Designing a minibinder for a Barbavirus head decoration protein

The target is a head decoration protein from Barbavirus, possibly just one domain of it. The site is made mostly of loops, rich in alanine and other nonpolar residues, with a few charged side chains among them.

Target sequence: MAIGVTKVASDFTNESDLIKHESGKIWGYCRGNVTVAAAKVRGDLIQADGALAATEAAIVGVVINDTAAGESAQYLKRGECGVLKTALVYAALTPATVDARLEALGIQVIREYV

Starting binder, 63 residues: MSSMERRQVLLARMIRARLFKERLAEMGVSSADELSPEQRLRLIREVEAEAEREAAREMARMQ

Structure prediction before any mutation:
Amino acid sequence: MAIGVTKVASDFTNESDLIKHESGKIWGYCRGNVTVAAAKVRGDLIQADGALAATEAAIVGVVINDTAAGESAQYLKRGECGVLKTALVYAALTPATVDARLEALGIQVIREYV
Amino acid sequence: MSSMERRQVLLARMIRARLFKERLAEMGVSSADELSPEQRLRLIREVEAEAEREAAREMARMQ
């Protein structure tokens, strides 16, 4: 299917591409901030110091918006919220183990039907 | 974030994805699940740093 193949390359940071529901959004209940030494993109899995998590157990959250090196990244740090599975950037981590870790933080991993 | 910064961030993401694939192939494994925790840590750190450098070089070339 070629529909969507001509989509303009997006430089937009649309949270809805990742976050499907989020409790307490007005208050930022589920969100944290961390300065990143290297650029991060929406869906990146980070550890406490903002680096890409090296183990599933070290994951403290999911980056919400693309963030340049040296800047503060906003990330989902706890529930109750849900993220789209296909938006997650698993890197070198095991997807099933990542998903379980996120669920333990209260971040639901949601599969989208076509 | 400026348009150029966003472009560099997105480029770094694309390079990072390519590097993960290339490095796993160099190590003779089909997925990171076959790596020790130490190997996985090294892989992630090296790929992230290299992708940043390569993205910066590519941005400079486009100027």

Every structure and outcome here comes from computation, not from a lab measurement.

The binder presents two helices. Helix 1 lies against target A39, V41, D44, A68, A91 and A92, helix 2 meets target A38, K40, A54 and E56, and both touch target L52. Swaps always refer to the binder. Each step is made from and compared with the reference, the best design so far.

What does R45N/E48L, in helix 2, do to the starting design?

Prediction: Computed binding goes down sharply. Binder R45 hydrogen-bonds to the backbone of target L52, while binder E48 rests on target A38 and L52 and forms a salt bridge with target K40. Asparagine has less reach and leucine has no charge, so both polar links may be lost, but the variant has no reliable pose to inspect.

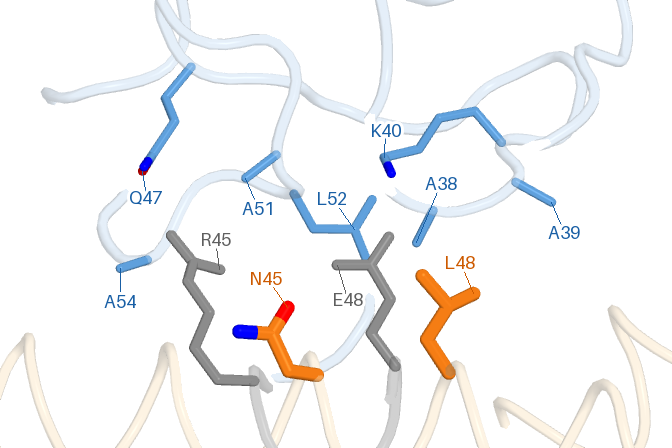
R45N/E48L near target A38, K40 and L52, with old side chains gray, new ones orange and target residues blue. The close-ups each come from a single predicted structure, whose polar contacts are dashed; the text goes by what most predictions agree on, which may be fewer bonds.

How does R45Q/E48R fare at the same positions?

Prediction: It is expected to reduce affinity greatly, again with no dependable pose. Arginine at 48 would put a positive charge beside target K40, a plausible problem, though the loss of binder R45 could also contribute.

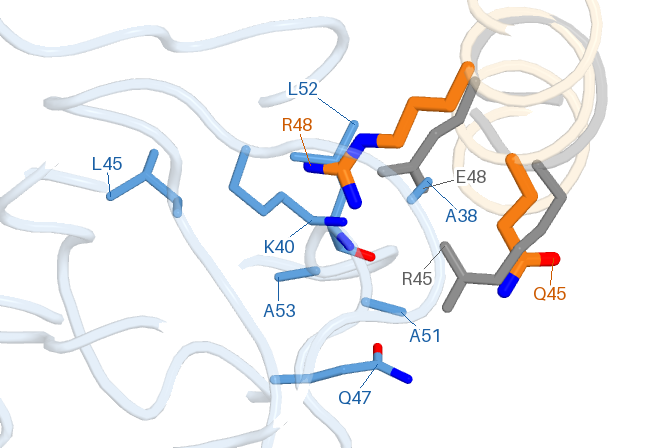
R45Q/E48R laid onto the reference pose, near target A38, K40 and L52.

What follows from V9A/R16Y in helix 1?

Prediction: Computed binding is about unchanged, so the reference stays. Binder A9 gives up valine's packing on target A39 and A68 and only grazes target V41. Binder Y16 keeps arginine's contact with target L52 and adds target A91, but loses the salt bridge to target D44. The pose shifts, and binder R13 takes over that bridge, which may offset the losses.

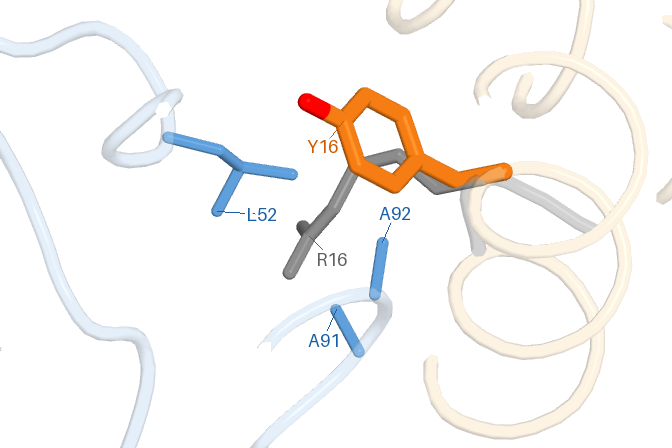
R16Y near target L52, A91 and A92, with the old binder laid onto the new pose.

What about the aromatic swaps E5Y/E52W?

Prediction: This variant is predicted to bind far more weakly and cannot be placed with confidence. In helix 1, binder E5 only brushes target A68. In helix 2, binder E52 lies on target A38 and hydrogen-bonds to the backbone of target A39. Tryptophan cannot accept that bond as a carboxylate does, which may explain part of the loss.

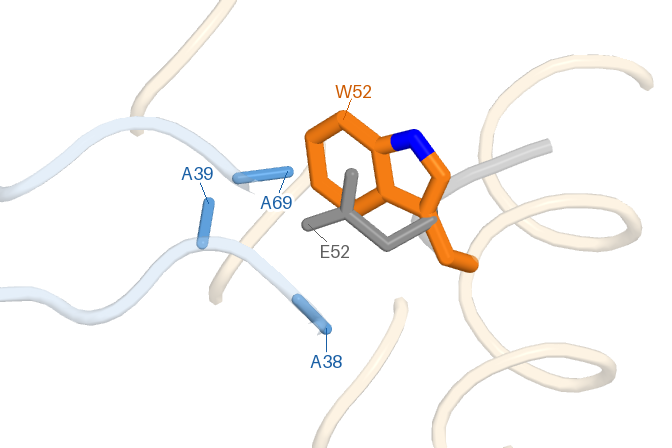
E52W beside target A38, A39 and A69.

How does the calculation treat R40E/I44L in helix 2?

Prediction: The pair is strongly disfavored, and no clear pose emerges. Binder R40 forms a salt bridge with target E56, which glutamate would turn into repulsion. Binder I44 sits on target L52 and A54, where leucine's different branching might fit poorly.

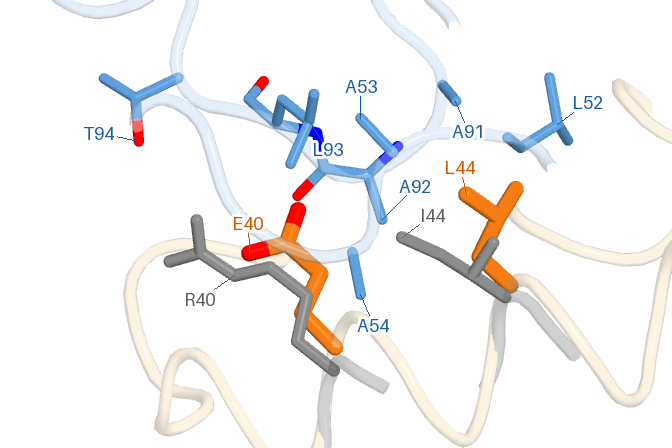
R40E/I44L laid onto the reference pose, near target L52, A54 and A92.

What happens with R13S/L41F, one swap in each helix?

Prediction: Computed binding falls steeply, leaving the pose uncertain. Serine probably cannot cover target V41 as binder R13 does, and phenylalanine may be too bulky where binder L41 meets target A54.

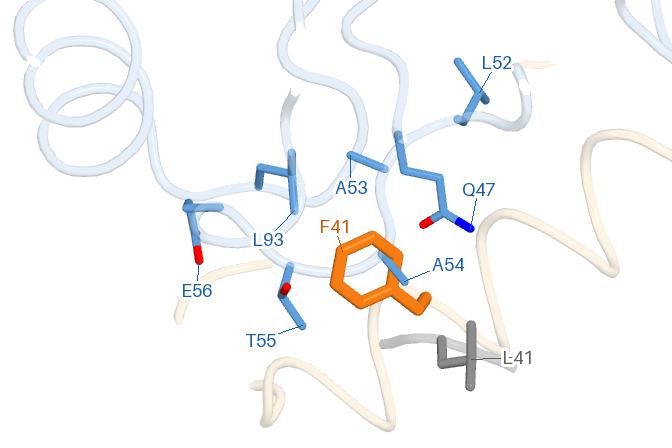
L41F laid onto the reference pose, near target A54, T55 and E56.

What is the effect of S3P/I44V?

Prediction: It is expected to enhance affinity greatly and becomes the reference. Binder position 3, early in helix 1, has no lasting target contact before or after. Binder V44 packs against target L52 and A54 just as isoleucine does, and binder E48 gains a hydrogen bond to the backbone of target L52. The smaller valine may let helix 2 settle better, although proline's share cannot be separated.

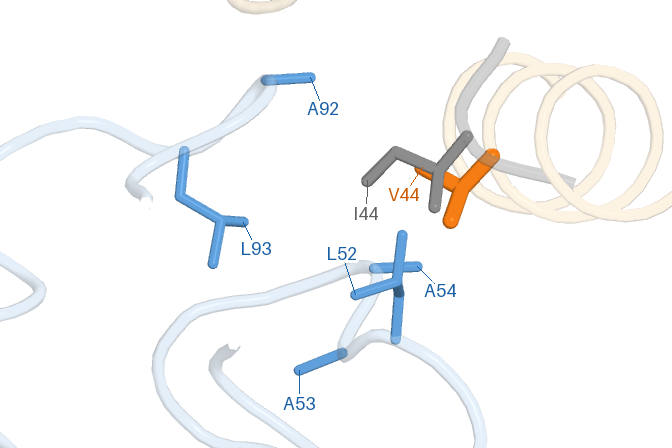
I44V beside target L52, A53 and A54.

Where does V9A/V44Q lead?

Prediction: It is predicted to diminish binding severely, with no trustworthy pose. Alanine trims the binder's contact with target A39 and A68, and glutamine brings a polar amide to nonpolar target L52 and A54. Since V9A was tolerated alongside R16Y, V44Q is the likelier cause.

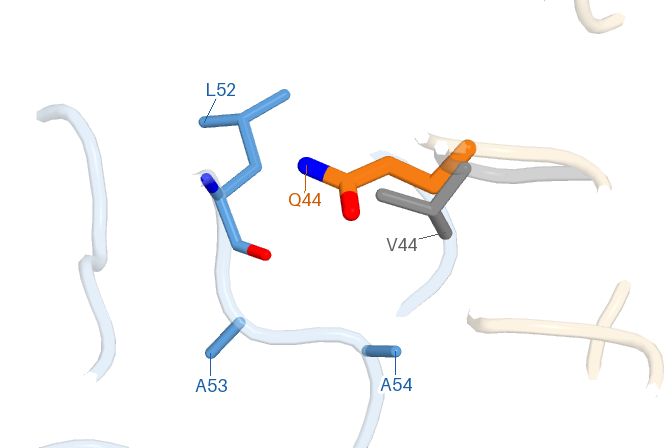
V44Q laid onto the reference pose, near target L52, A53 and A54.

What about A32V/V44L, in the connecting loop and helix 2?

Prediction: The calculation heavily disfavors it. Binder position 32 still touches target A92, and position 44 still touches target L52 and A54, but binder R45 loses a hydrogen bond it makes to target Q47 in the reference. Larger side chains may nudge the helix away. Both variants with leucine at 44 fare badly, though each carries another swap.

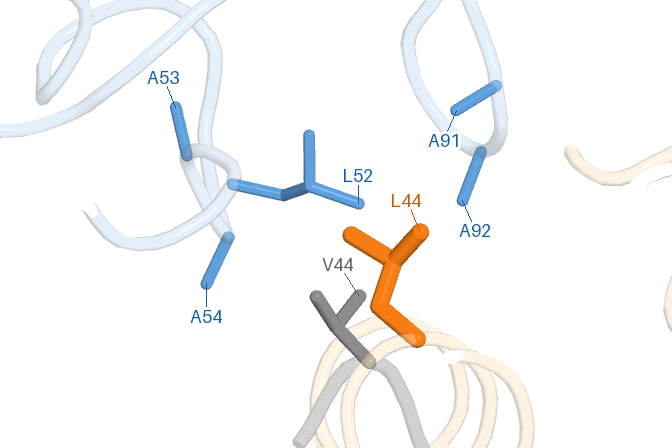
V44L beside target L52, A54 and A92.

How do the charge-preserving swaps R40K/E48D fare?

Prediction: The variant is predicted to bind much more weakly. In a different pose, binder K40 touches target T55 in place of A54 and has no salt bridge to target E56. Binder D48 merely skims target L52, losing the backbone bond there, the packing on target A38 and the bridge to target K40. Reach and shape appear to matter as well as charge.

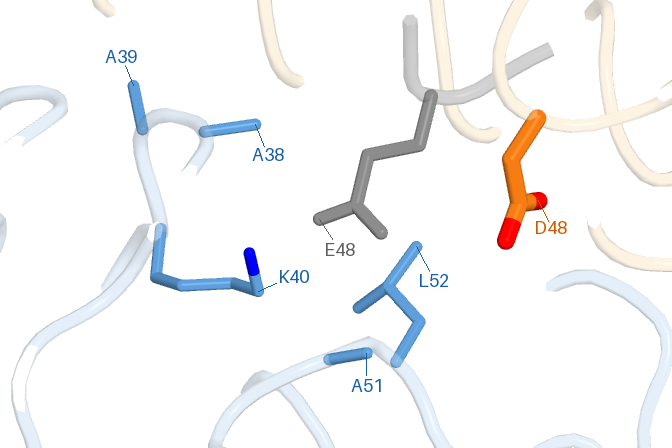
E48D near target A38, K40 and L52.

What does L41F/E52Y do in helix 2?

Prediction: Computed binding drops a long way. Binder F41 moves from target A54 to target D49, and binder Y52 keeps neither of glutamate's contacts with target A38 and A39. The pose shifts, and binder R45 loses its hydrogen bonds. One or both rings seem to unseat the helix.

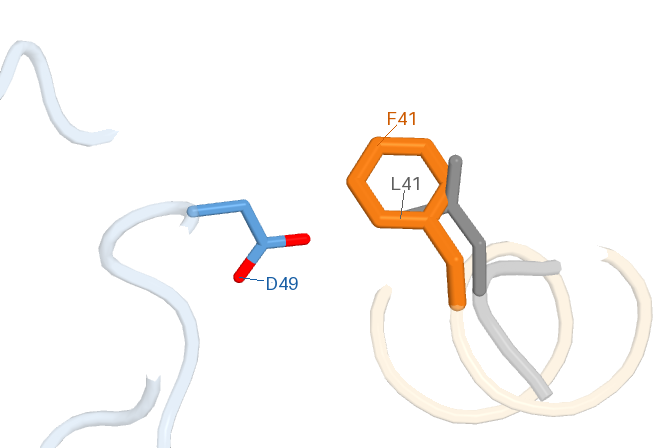
L41F beside target D49, with the old binder laid onto the new pose.

What comes of P37D/L41V, near the start of helix 2?

Prediction: The pair is predicted to boost binding and becomes the reference. Binder D37 lightly touches target T55, where proline has no steady contact, and binder V41 keeps leucine's packing on target A54. Aspartate often suits the start of a helix, and valine may fit more neatly, but the contacts do not settle the cause.

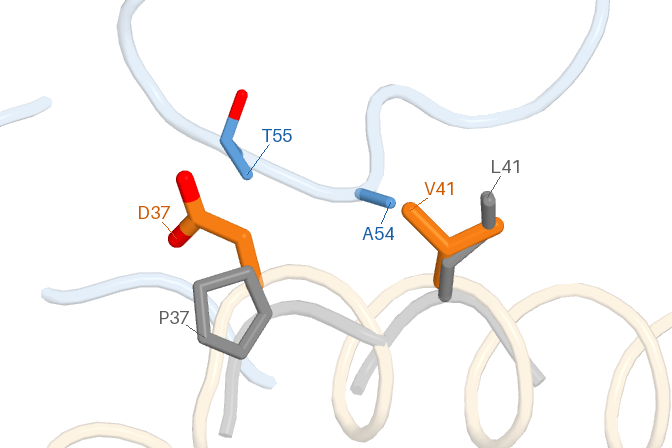
P37D/L41V beside target A54 and T55.

What about M1L/L10P, at the N-terminus and in helix 1?

Prediction: A large reduction in affinity is expected. Binder L1 extends methionine's contact with target D66 to target T67 and A68, while position 10 keeps a faint touch on target D66 and loses target V41. The added packing does not explain the drop. Proline may disturb this part of the helix.

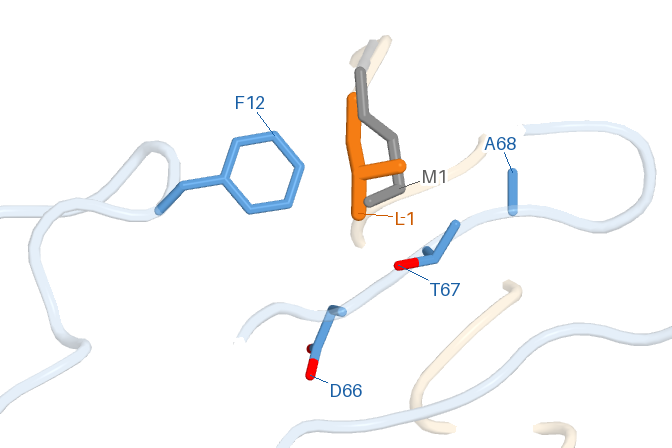
M1L near target D66, T67 and A68.

How does R13M/R45T, removing an arginine from each helix, compare?

Prediction: Computed binding holds roughly level, and the reference is kept. Binder M13 covers target V41 as arginine does, suggesting that a long carbon chain suffices. Binder T45 loses the hydrogen bonds to target Q47 and L52, while binder D37 now packs on target T55. Those bonds look dispensable here, which points toward binder E48 as the costlier loss in the earlier 45/48 steps.

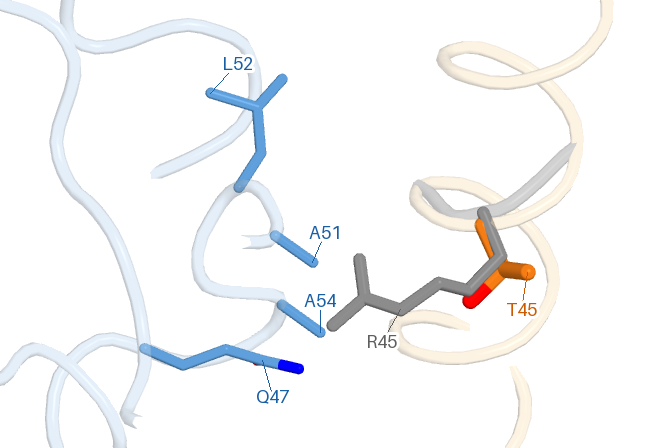
R45T near target Q47, A51 and L52.

What happens with R40Y/E52F in helix 2?

Prediction: Binding is predicted to be far weaker, and the pose is unresolved. Tyrosine cannot replace binder R40's salt bridge to target E56, and phenylalanine cannot make binder E52's hydrogen bond to the backbone of target A39. Either loss could be responsible.

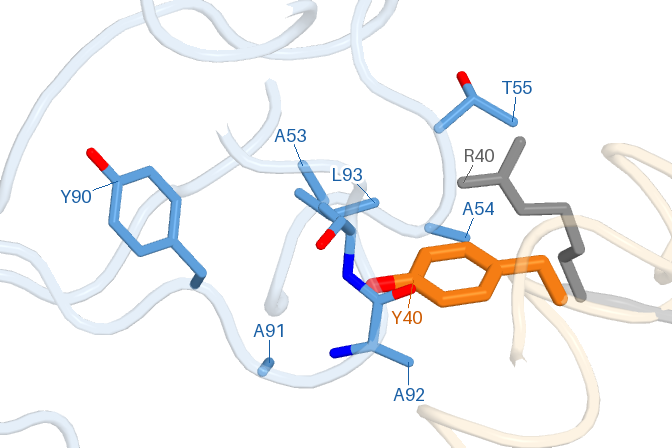
R40Y laid onto the reference pose, near target A54, T55 and A92.

What does A17E/K21P do in helix 1?

Prediction: The calculation favors it, and it becomes the reference. Neither position has a steady target contact before or after, so contacts do not explain the gain. An effect on the binder's own shape or charge is possible.

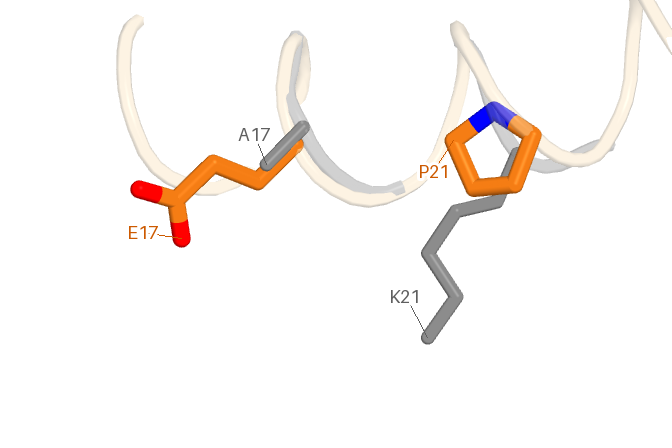
A17E/K21P, with no target residue close enough to be drawn.

How does M1R/V9E fare?

Prediction: Computed binding goes down markedly. At the N-terminus, binder R1 touches target A68 in place of D66. Binder E9 keeps valine's contacts and gains others, including a hydrogen bond to the backbone of target A68, but brings a negative charge close to target D66. That repulsion may outweigh the gains, and binder F20 also leaves target L52.

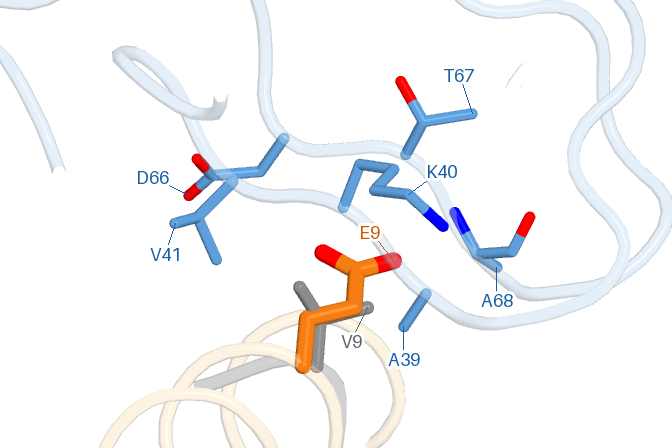
V9E near target A39, D66 and A68.

The best design overall carries S3P/A17E/K21P/P37D/L41V/I44V. It is predicted to bind far more tightly than the start, with a confidently modelled interface.

Final binder: MSPMERRQVLLARMIRERLFPERLAEMGVSSADELSDEQRVRLVREVEAEAEREAAREMARMQ

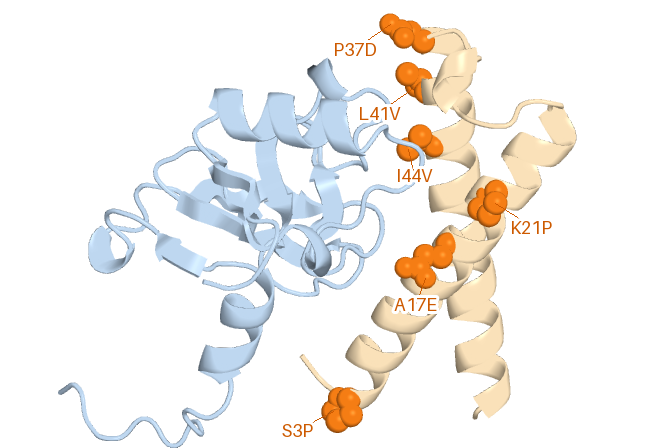
The final complex, with the target pale blue, the binder pale orange and side chains that differ from the start as orange spheres.

The predictions favor compact nonpolar side chains against target L52 and A54, with valine at binder positions 41 and 44. Around them, they favor long charged residues: binder R40 for target E56, binder E48 for target K40 and the L52 backbone, and binder E52 for the target A39 backbone. Helix 1 adds binder F20 on target L52, A91 and A92, an arginine paired with target D44, and a long side chain at 13 over target V41. Binder position 45 appears more forgiving.

The predictions disfavor variants with aromatic rings at binder 40, 41 or 52, leucine or glutamine at 44, shortened or reversed charges at 40 and 48, proline at 10, or an acid at 9 near target D66. Because all swaps come in pairs, each single-position preference remains an inference.